# Minibinder variants against pseudopilin PulG

The target is the type II secretory pathway pseudopilin PulG from Streptococcus.

Target sequence: MTSLVLGEMDRSRTQMQESLHQQEILNVATMAVQTGQDHLAINGVEVRMVKHDNEISIYDGQNEVLHVTKN

Starting binder sequence: SLLRVRAIVEDEYGDIFEVEFKEPLATGPELKAVIIDDDGNEHNLTFYLDPYGQVSDHDLMPGITLLSVTVEEIEEEEDPDN

Backbone model:
Amino acid sequence: MTSLVLGEMDRSRTQMQESLHQQEILNVATMAVQTGQDHLAINGVEVRMVKHDNEISIYDGQNEVLHVTKN
Amino acid sequence: SLLRVRAIVEDEYGDIFEVEFKEPLATGPELKAVIIDDDGNEHNLTFYLDPYGQVSDHDLMPGITLLSVTVEEIEEEEDPDN
């Protein structure tokens, strides 16, 4: 039981850490849009913003993580 | 489980924005995005996705209306089914 309980706690901690990291990426992305910066790196999170007339794309490395389109 | 989320919002001028979170999200994330209205004002969007895939309204900026949220649950293995 103790070993099983420790395994559940470790998995829960890992899931929380992943969620917090994704929130940090979204926070930095929001700041990049708000400040109009093509590139912003904070606390080991680096994003790149590409802006077009009616859309904005945010990248984390090669992965597009956020896309906003004005319709 | 991982969730793919897309939101549609309307600002106070009636402009419609589609916000797509391209990376599948781990459990229950805080969803943040920014839109720019016709006056050049920035509006921050913050809402929460509960473990059941429902949006709990939280701290939407005044004048922003959440029209819809599409949530797709993603298995960790992708199969192209066509």
């Amino acid at each position: 039981m103790t070993s099983l309980v420790l395994g559940e706690m470790d998995r829960s901690r890992t899931q929380m850490q992943e969620s917090l990291h994704q929130q940090e990426i979204l926070n930095v992305a929001t700041m990049a849009v708000q400040t109009g910066q093509d590139h912003l790196a904070i606390n080991g999170v680096e994003v790149r913003m590409v802006k077009h007339d009616n859309e904005i794309s945010i990248y984390d490395g090669q992965n597009e993580v956020l896309h906003v389109t004005k319709n | 489980s991982l969730l793919r989320v897309r939101a549609i919002v309307e600002d106070e001028y009636g402009d419609i924005f589609e916000v797509e979170f391209k990376e599948p999200l781990a459990t229950g994330p805080e969803l943040k995005a920014v839109i720019i209205d016709d006056d050049g004002n920035e509006h921050n969007l913050t809402f929460y996705l509960d473990p059941y895939g429902q949006v709990s309204d939280h701290d939407l900026m005044p004048g922003i209306t959440l029209l819809s949220v599409t949530v797709e649950e993603i298995e960790e293995e992708e199969d192209p089914d066509n």

All structures and effects on binding described here are computed predictions, not measurements.

## Step 1

Q: Binder Glu18 pairs its backbone with target Thr69, and binder Thr27 grazes target Ser19. Binder Lys22 lies against target Glu64, Val65 and His67, with a backbone hydrogen bond to Val65. What does p.Glu18Tyr + p.Lys22Asn + p.Thr27Gln do?

A: Predicted affinity falls sharply, and the starting design stays. No reliable complex emerges, so contacts cannot show which change is responsible.

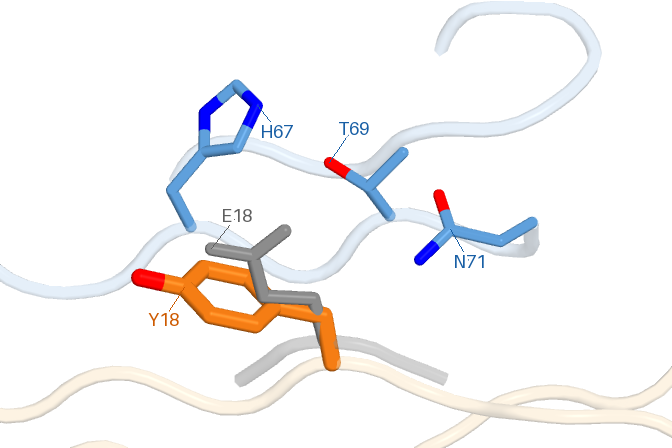
Binder p.Glu18Tyr is overlaid on the earlier pose, old side chain gray and new orange, with target His67, Thr69 and Asn71 in blue. Here and below, any dashes link polar atoms that lie close in one sampled model; the text goes by what most predictions agree on, which may be fewer bonds.

## Step 2

Q: The binder's loop residues Lys22 and Thr27 meet the target's strand and helix respectively, while binder Glu42 rests on target Gln34. How does p.Lys22Phe + p.Thr27His + p.Glu42Thr fare?

A: The calculation strongly disfavors it, and it is dropped. The binder's placement becomes uncertain, and the three effects cannot be separated.

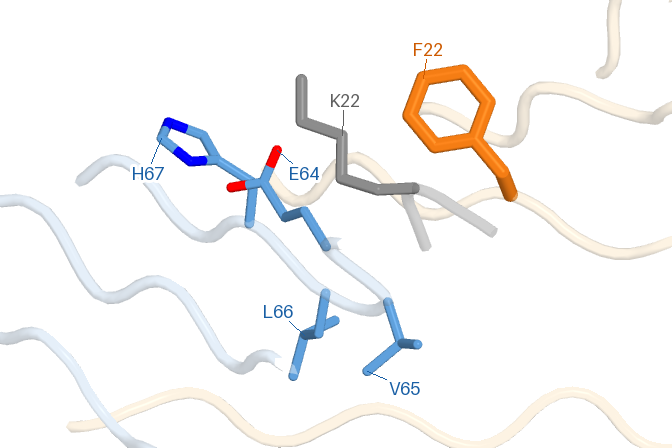
Binder p.Lys22Phe is shown with target Glu64, Val65, Leu66 and His67.

## Step 3

Q: Glu18, in the binder's second strand, bonds to target Thr69 through its backbone. What follows from p.Glu18Thr?

A: Predicted binding is about the same, and the change is not kept. Thr18 retains the pairing and hydrogen-bonds to target Asn71, against which binder Ile16 now also rests. The backbone probably matters more here than these additions at the target's chain end.

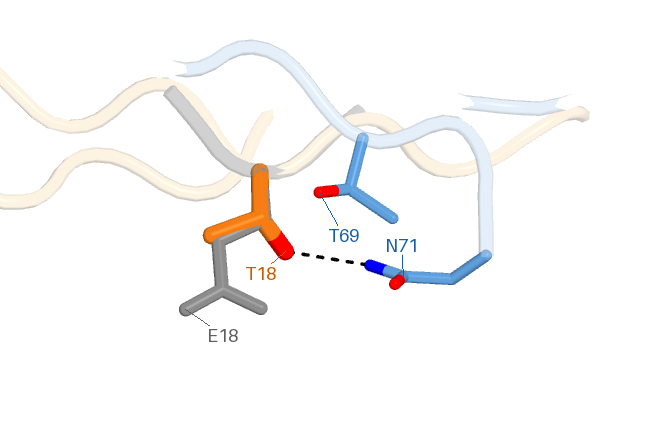
Binder p.Glu18Thr appears beside target Thr69 and Asn71.

## Step 4

Q: Binder Lys22 touches target Glu64, Val65 and His67 and bonds to the Val65 backbone. What does p.Lys22Pro do alone?

A: Predicted binding is much weaker, so lysine stays. The variant has no dependable pose. Proline lacks an amide hydrogen and restricts the backbone, which may suit this loop poorly with its present neighbours.

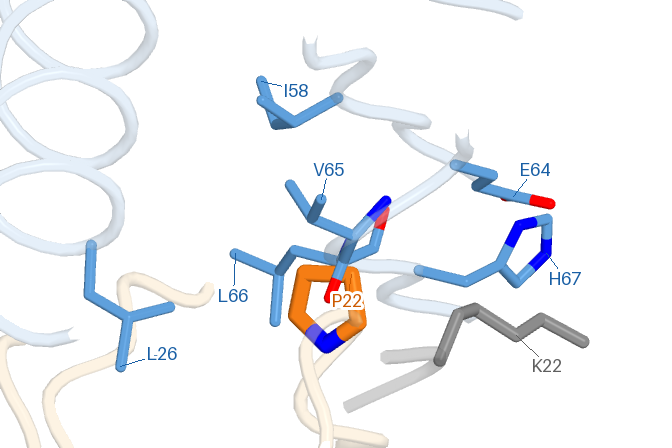
Binder p.Lys22Pro is overlaid on the earlier pose near target Glu64, Val65 and His67.

## Step 5

Q: Binder Glu18 pairs with target Thr69, binder Glu23 touches target Val65 near target Asp60, and binder Ala33 brushes target Thr30. What comes of p.Glu18Thr + p.Glu23Gln + p.Ala33Gly?

A: The modelled interface deteriorates greatly, and the set is discarded. Its contacts are unresolved. Since p.Glu18Thr alone is neutral, suspicion falls on the other changes; glycine, for instance, might loosen the binder's fourth strand.

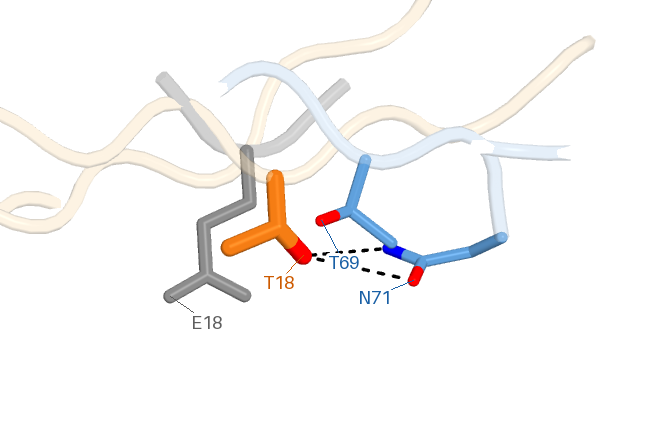
Binder p.Glu18Thr is drawn with target Thr69 and Asn71.

## Step 6

Q: Glu23, in the binder's third strand, contacts target Val65 and sits near the like charge of target Asp60. How does p.Glu23Tyr compare?

A: It is expected to reduce affinity greatly and is not adopted. No trustworthy pose results. Removing the charge is apparently not enough, and the bulky ring may fit poorly.

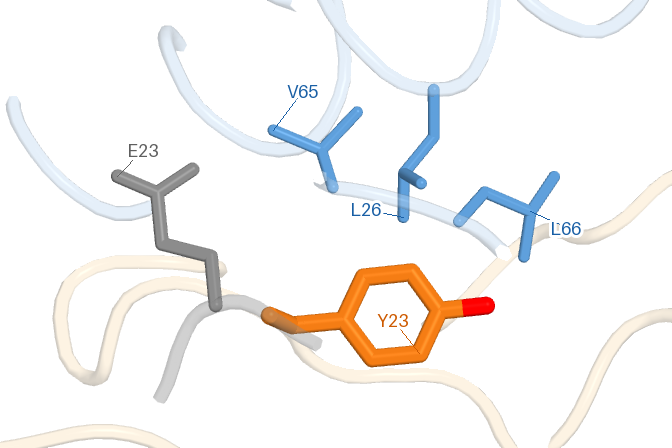
Binder p.Glu23Tyr is overlaid on the earlier pose beside target Leu26, Val65 and Leu66.

## Step 7

Q: Binder Asp15 forms a salt bridge with target Lys70. In the binder's fifth strand, Glu42 touches target Gln34 and Asn44 hydrogen-bonds to it. What happens with p.Asp15Tyr + p.Glu42Ile + p.Asn44Gln?

A: Predicted affinity falls, and the changes are left behind. The complex is uncertain. Tyrosine cannot preserve the salt bridge, a plausible cost that this combination does not isolate.

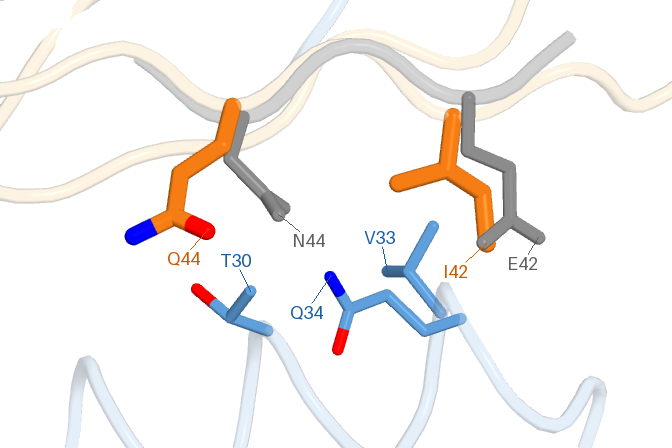
Binder p.Glu42Ile + p.Asn44Gln is overlaid on the earlier pose near target Thr30, Val33 and Gln34.

## Step 8

Q: Leu31, in the binder's fourth strand, makes only glancing contact with target Leu26. What is the effect of p.Leu31Ile?

A: The calculation disfavors it, so leucine remains. There are no reliable contacts to explain this, though isoleucine branches closer to the backbone and might disturb the binder's own packing.

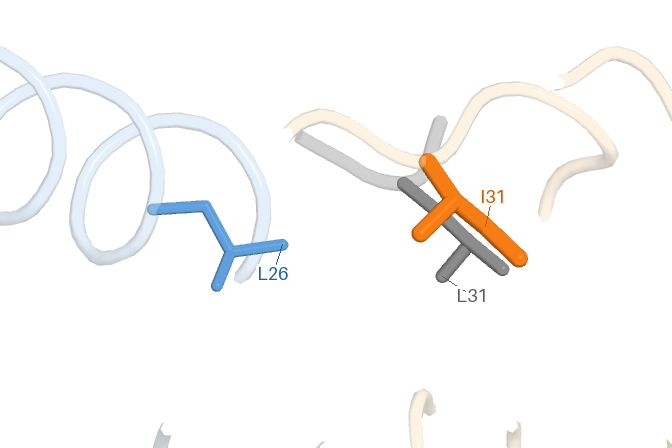
Binder p.Leu31Ile is shown next to target Leu26.

## Step 9

Q: Binder Asp15 pairs with the charge of target Lys70, binder Val34 sits against target Thr30 and Val33, and binder Glu42 meets target Gln34. What does p.Asp15Tyr + p.Val34His + p.Glu42His yield?

A: Much weaker binding is predicted, and nothing is retained. The binder cannot be placed with confidence. Losing the salt bridge may contribute, as may putting a larger, polar histidine where valine meets the target helix.

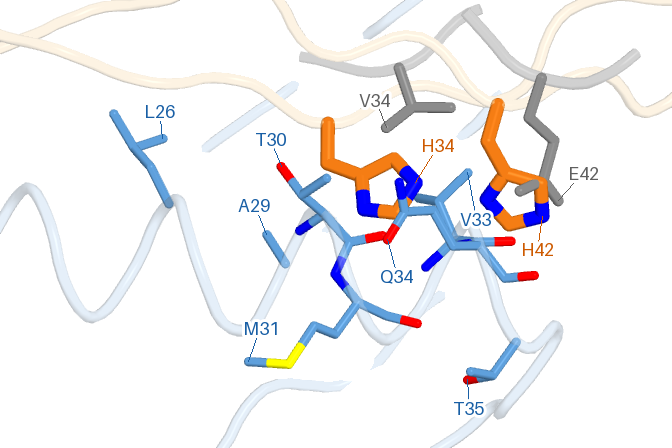
Binder p.Val34His + p.Glu42His is overlaid on the earlier pose by target Thr30, Val33 and Gln34.

## Step 10

Q: Binder Lys22 holds a positive charge beside target Glu64, Val65 and His67. How does p.Lys22Arg, with the same charge, fare?

A: Predicted affinity drops steeply, and lysine stays. No clear pose is found. Charge alone seems insufficient, and arginine's broader tip may be awkward in this loop.

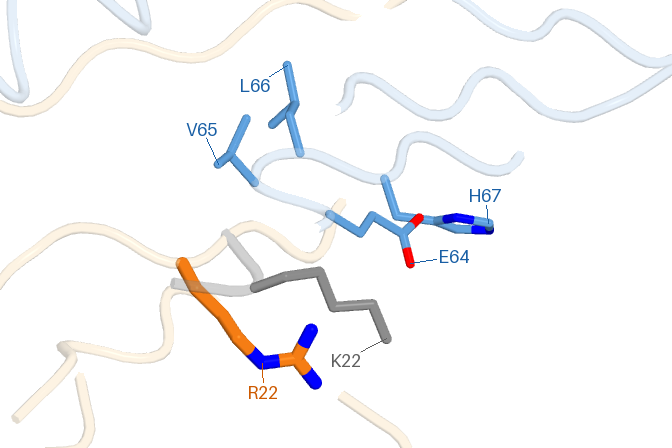
Binder p.Lys22Arg is overlaid on the earlier pose along target Glu64 to His67.

## Step 11

Q: Binder Phe17 and Val19 lie against target Lys70 and Val68 respectively, and binder Lys32 hydrogen-bonds to target Asn27. What results from p.Phe17Arg + p.Val19Phe + p.Lys32Met?

A: The modelled interface deteriorates severely, and the set is rejected. With the pose in doubt, the cause is open: arginine might repel target Lys70, or phenylalanine might crowd the paired strands.

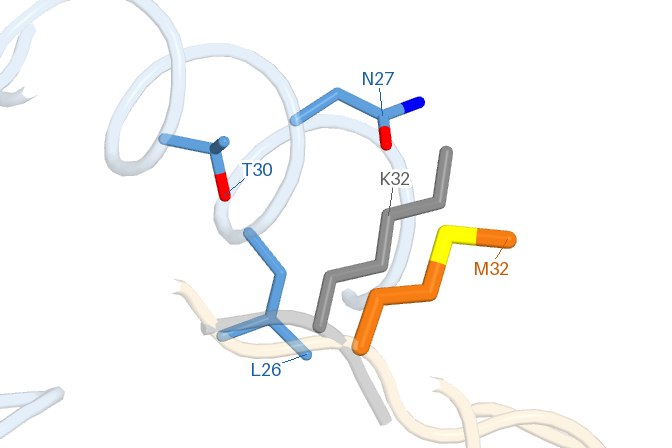
Binder p.Lys32Met is overlaid on the earlier pose near target Leu26, Asn27 and Thr30.

## Step 12

Q: Binder Lys22 lies alongside target Glu64, Val65 and His67. What happens when p.Lys22Leu makes it hydrophobic?

A: The change is strongly disfavored by the calculation and set aside. Again there is no reliable complex. In its present form, the loop seems sensitive to replacements of quite different chemistry.

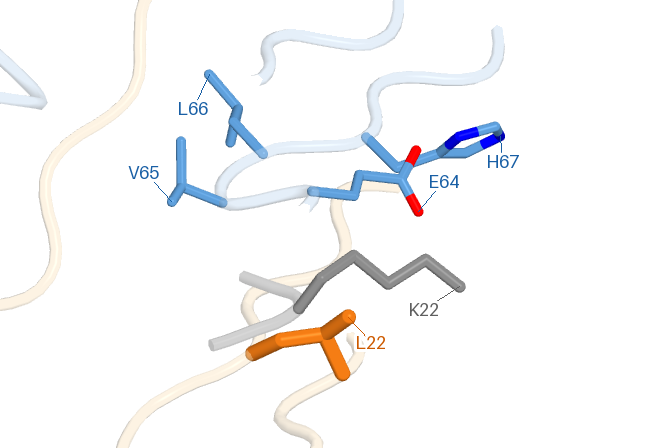
Binder p.Lys22Leu appears with target Glu64 to His67.

## Step 13

Q: Pro24, in the binder's third strand, lightly brushes target Gln22. What does p.Pro24Val do?

A: Predicted affinity rises sharply, making this the best design so far. Val24 still only grazes target Gln22, but its neighbours' contacts shift. Binder Glu23 trades its contact with target Val65 for a backbone hydrogen bond to target Gln22, and binder Leu25 settles against target Glu18 and Ser19. Valine suits strands and restores an amide hydrogen, so it probably helps this segment lie along the target helix.

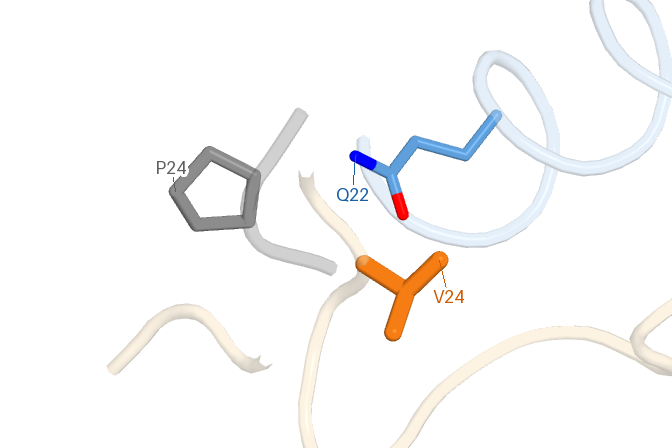
Binder p.Pro24Val is shown beside target Gln22.

## Step 14

Q: On the binder now carrying Val24, what follows when p.Phe17Met replaces the second-strand ring that rests on target Lys70?

A: Predicted binding is far weaker, so Phe17 is retained. The variant's placement is unreliable. A flat ring may support the lysine's hydrocarbon stem better than flexible methionine does.

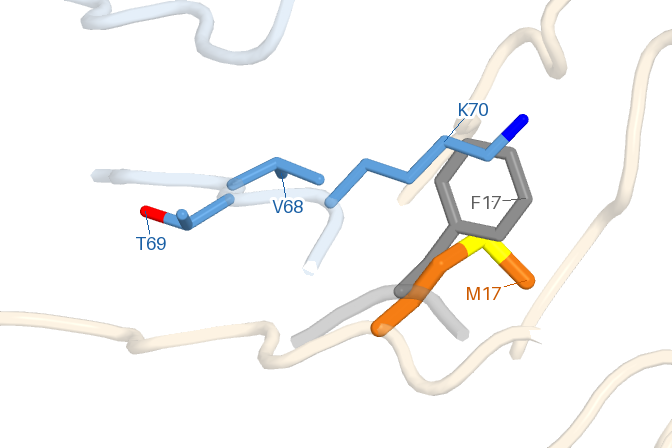
Binder p.Phe17Met is drawn with target Val68, Thr69 and Lys70.

## Step 15

Q: Binder Lys22 now contacts target Glu64 and Val65, with a salt bridge to the first and a backbone bond to the second. Binder loop residue Gly28 grazes target Ser19, and binder Lys32 skims target Gln23, Leu26, Asn27 and Thr30. How does p.Lys22Pro + p.Gly28Leu + p.Lys32Pro compare?

A: The modelled interface improves, and all three changes carry forward. Binder Pro22 still touches target Glu64 and Val65, without the salt bridge or backbone bond. Binder Leu28 reaches target Gln22 and Gln23, and binder Pro32 fits against target Leu26 and Thr30, while binder Ala33 loses contact with target Leu66.

Added packing along the helix may outweigh these losses, though no single change can be credited. Since p.Lys22Pro alone is strongly disfavored in step 4, either Val24 or the accompanying changes probably accommodate or offset it.

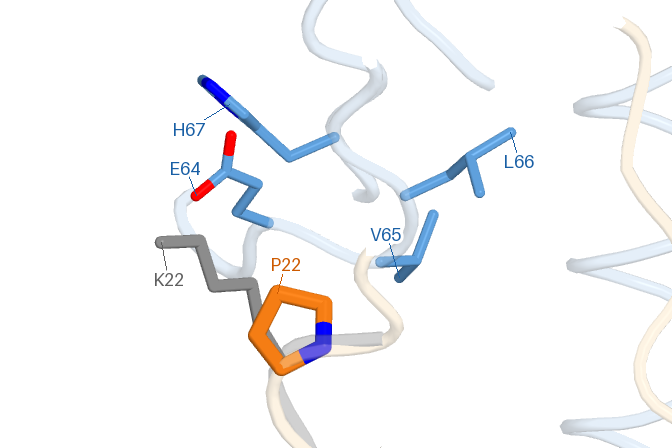
Binder p.Lys22Pro is shown against target Glu64 to His67.

## Step 16

Q: Glu42, in the binder's fifth strand, leans on target Gln34. What is the effect of p.Glu42Pro?

A: It is expected to enhance affinity and joins the best design so far. Pro42 touches the same target residue, so contacts do not explain the gain. Local stiffening or removal of the charge might help.

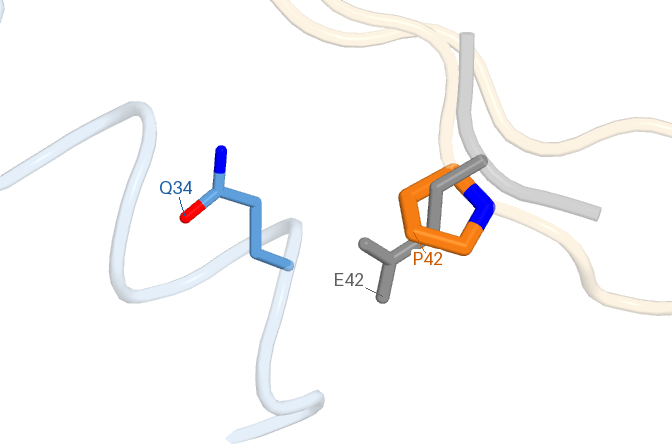
Binder p.Glu42Pro appears next to target Gln34.

## Step 17

Q: Binder Glu18 still pairs its backbone with target Thr69. What does p.Glu18Thr do in this updated design?

A: Predicted affinity is essentially unchanged, and Glu18 stays. As in step 3, threonine keeps the pairing and adds a hydrogen bond to target Asn71. That bond may merely replace one with water.

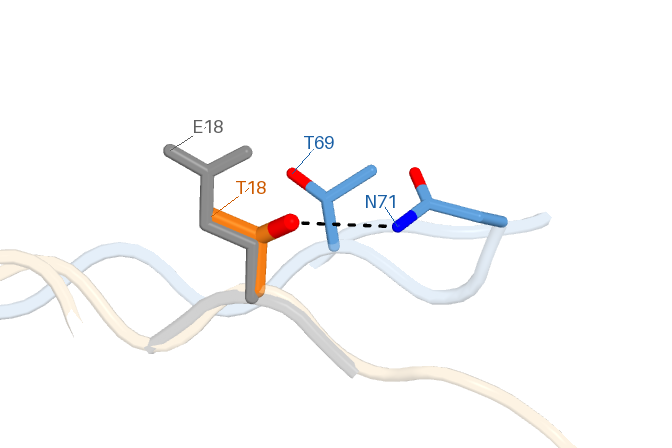
Binder p.Glu18Thr is shown with target Thr69 and Asn71.

## Step 18

Q: Binder Glu23 and Leu25 make backbone hydrogen bonds to target Gln22. Binder Val24 and Leu25 also press against it, and Leu25 touches target Glu18. What comes of p.Glu23Tyr + p.Val24Tyr + p.Leu25Ser?

A: Predicted binding is much weaker, and the set is dropped. Binder Tyr23 hydrogen-bonds to target Ser19, binder Tyr24 meets target Glu18, and binder Ser25 just reaches target Gln15. Binder Pro32 and Ile36 gain contacts with target Gln23 and Ile56 respectively, but binder Leu28 leaves target Gln22, and binder Pro32 and Val34 leave target Thr30. The changes together appear to shift the binder away from its fit around target Gln22 and Thr30.

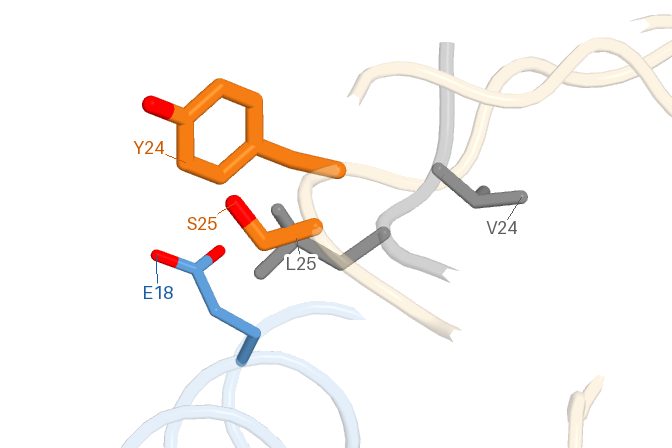
Binder p.Val24Tyr + p.Leu25Ser is shown near target Glu18, with the earlier binder overlaid on the new pose.

## The best design overall

The design from step 16 ranks highest, with far stronger predicted binding than the start and a confidently modelled interface. It carries p.Lys22Pro + p.Pro24Val + p.Gly28Leu + p.Lys32Pro + p.Glu42Pro.

Final binder sequence: SLLRVRAIVEDEYGDIFEVEFPEVLATLPELPAVIIDDDGNPHNLTFYLDPYGQVSDHDLMPGITLLSVTVEEIEEEEDPDN

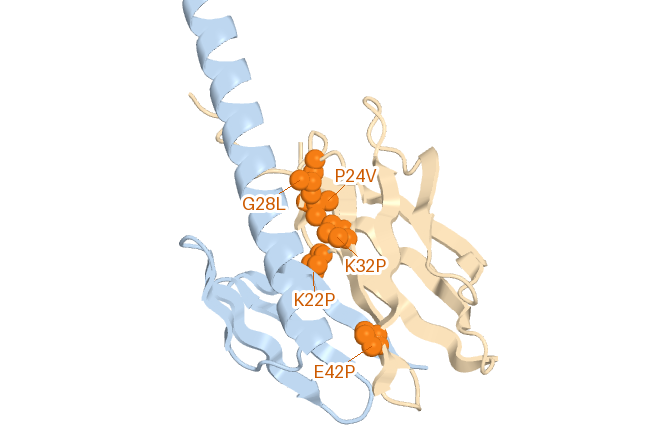
The final complex shows the target in pale blue and the binder in pale orange, with side chains that differ from the start as orange spheres.

## What this target wants from a binder

The predictions favor a binder strand paired with the target's last strand, through backbone bonds from binder positions 16, 18 and 20 to target Asn71, Thr69 and His67. Glutamate and threonine serve about equally at binder position 18. Around target Lys70, the favored design keeps aromatic Phe17 and acidic Asp15 and Asp38. Hydrophobic binder Val19 covers target Val68, and binder Phe21 spans target Leu26 and Leu66.

Along the target helix, the predictions favor valine over proline at binder position 24, the clearest single gain, with leucines at 25 and 28 around target Gln22. Compact, nonpolar binder Pro32, Val34 and Pro42 follow the helix from target Leu26 to Gln34. Binder Pro22, Leu28 and Pro32 are supported only as a group.

The calculation disfavors methionine at binder position 17, tyrosine at 23 and isoleucine at 31, as well as combinations that remove Asp15 or enlarge Val19, Val24 or Val34. In the starting binder it also disfavors arginine, leucine or proline at 22, so a change in that loop is best judged together with the residues around it.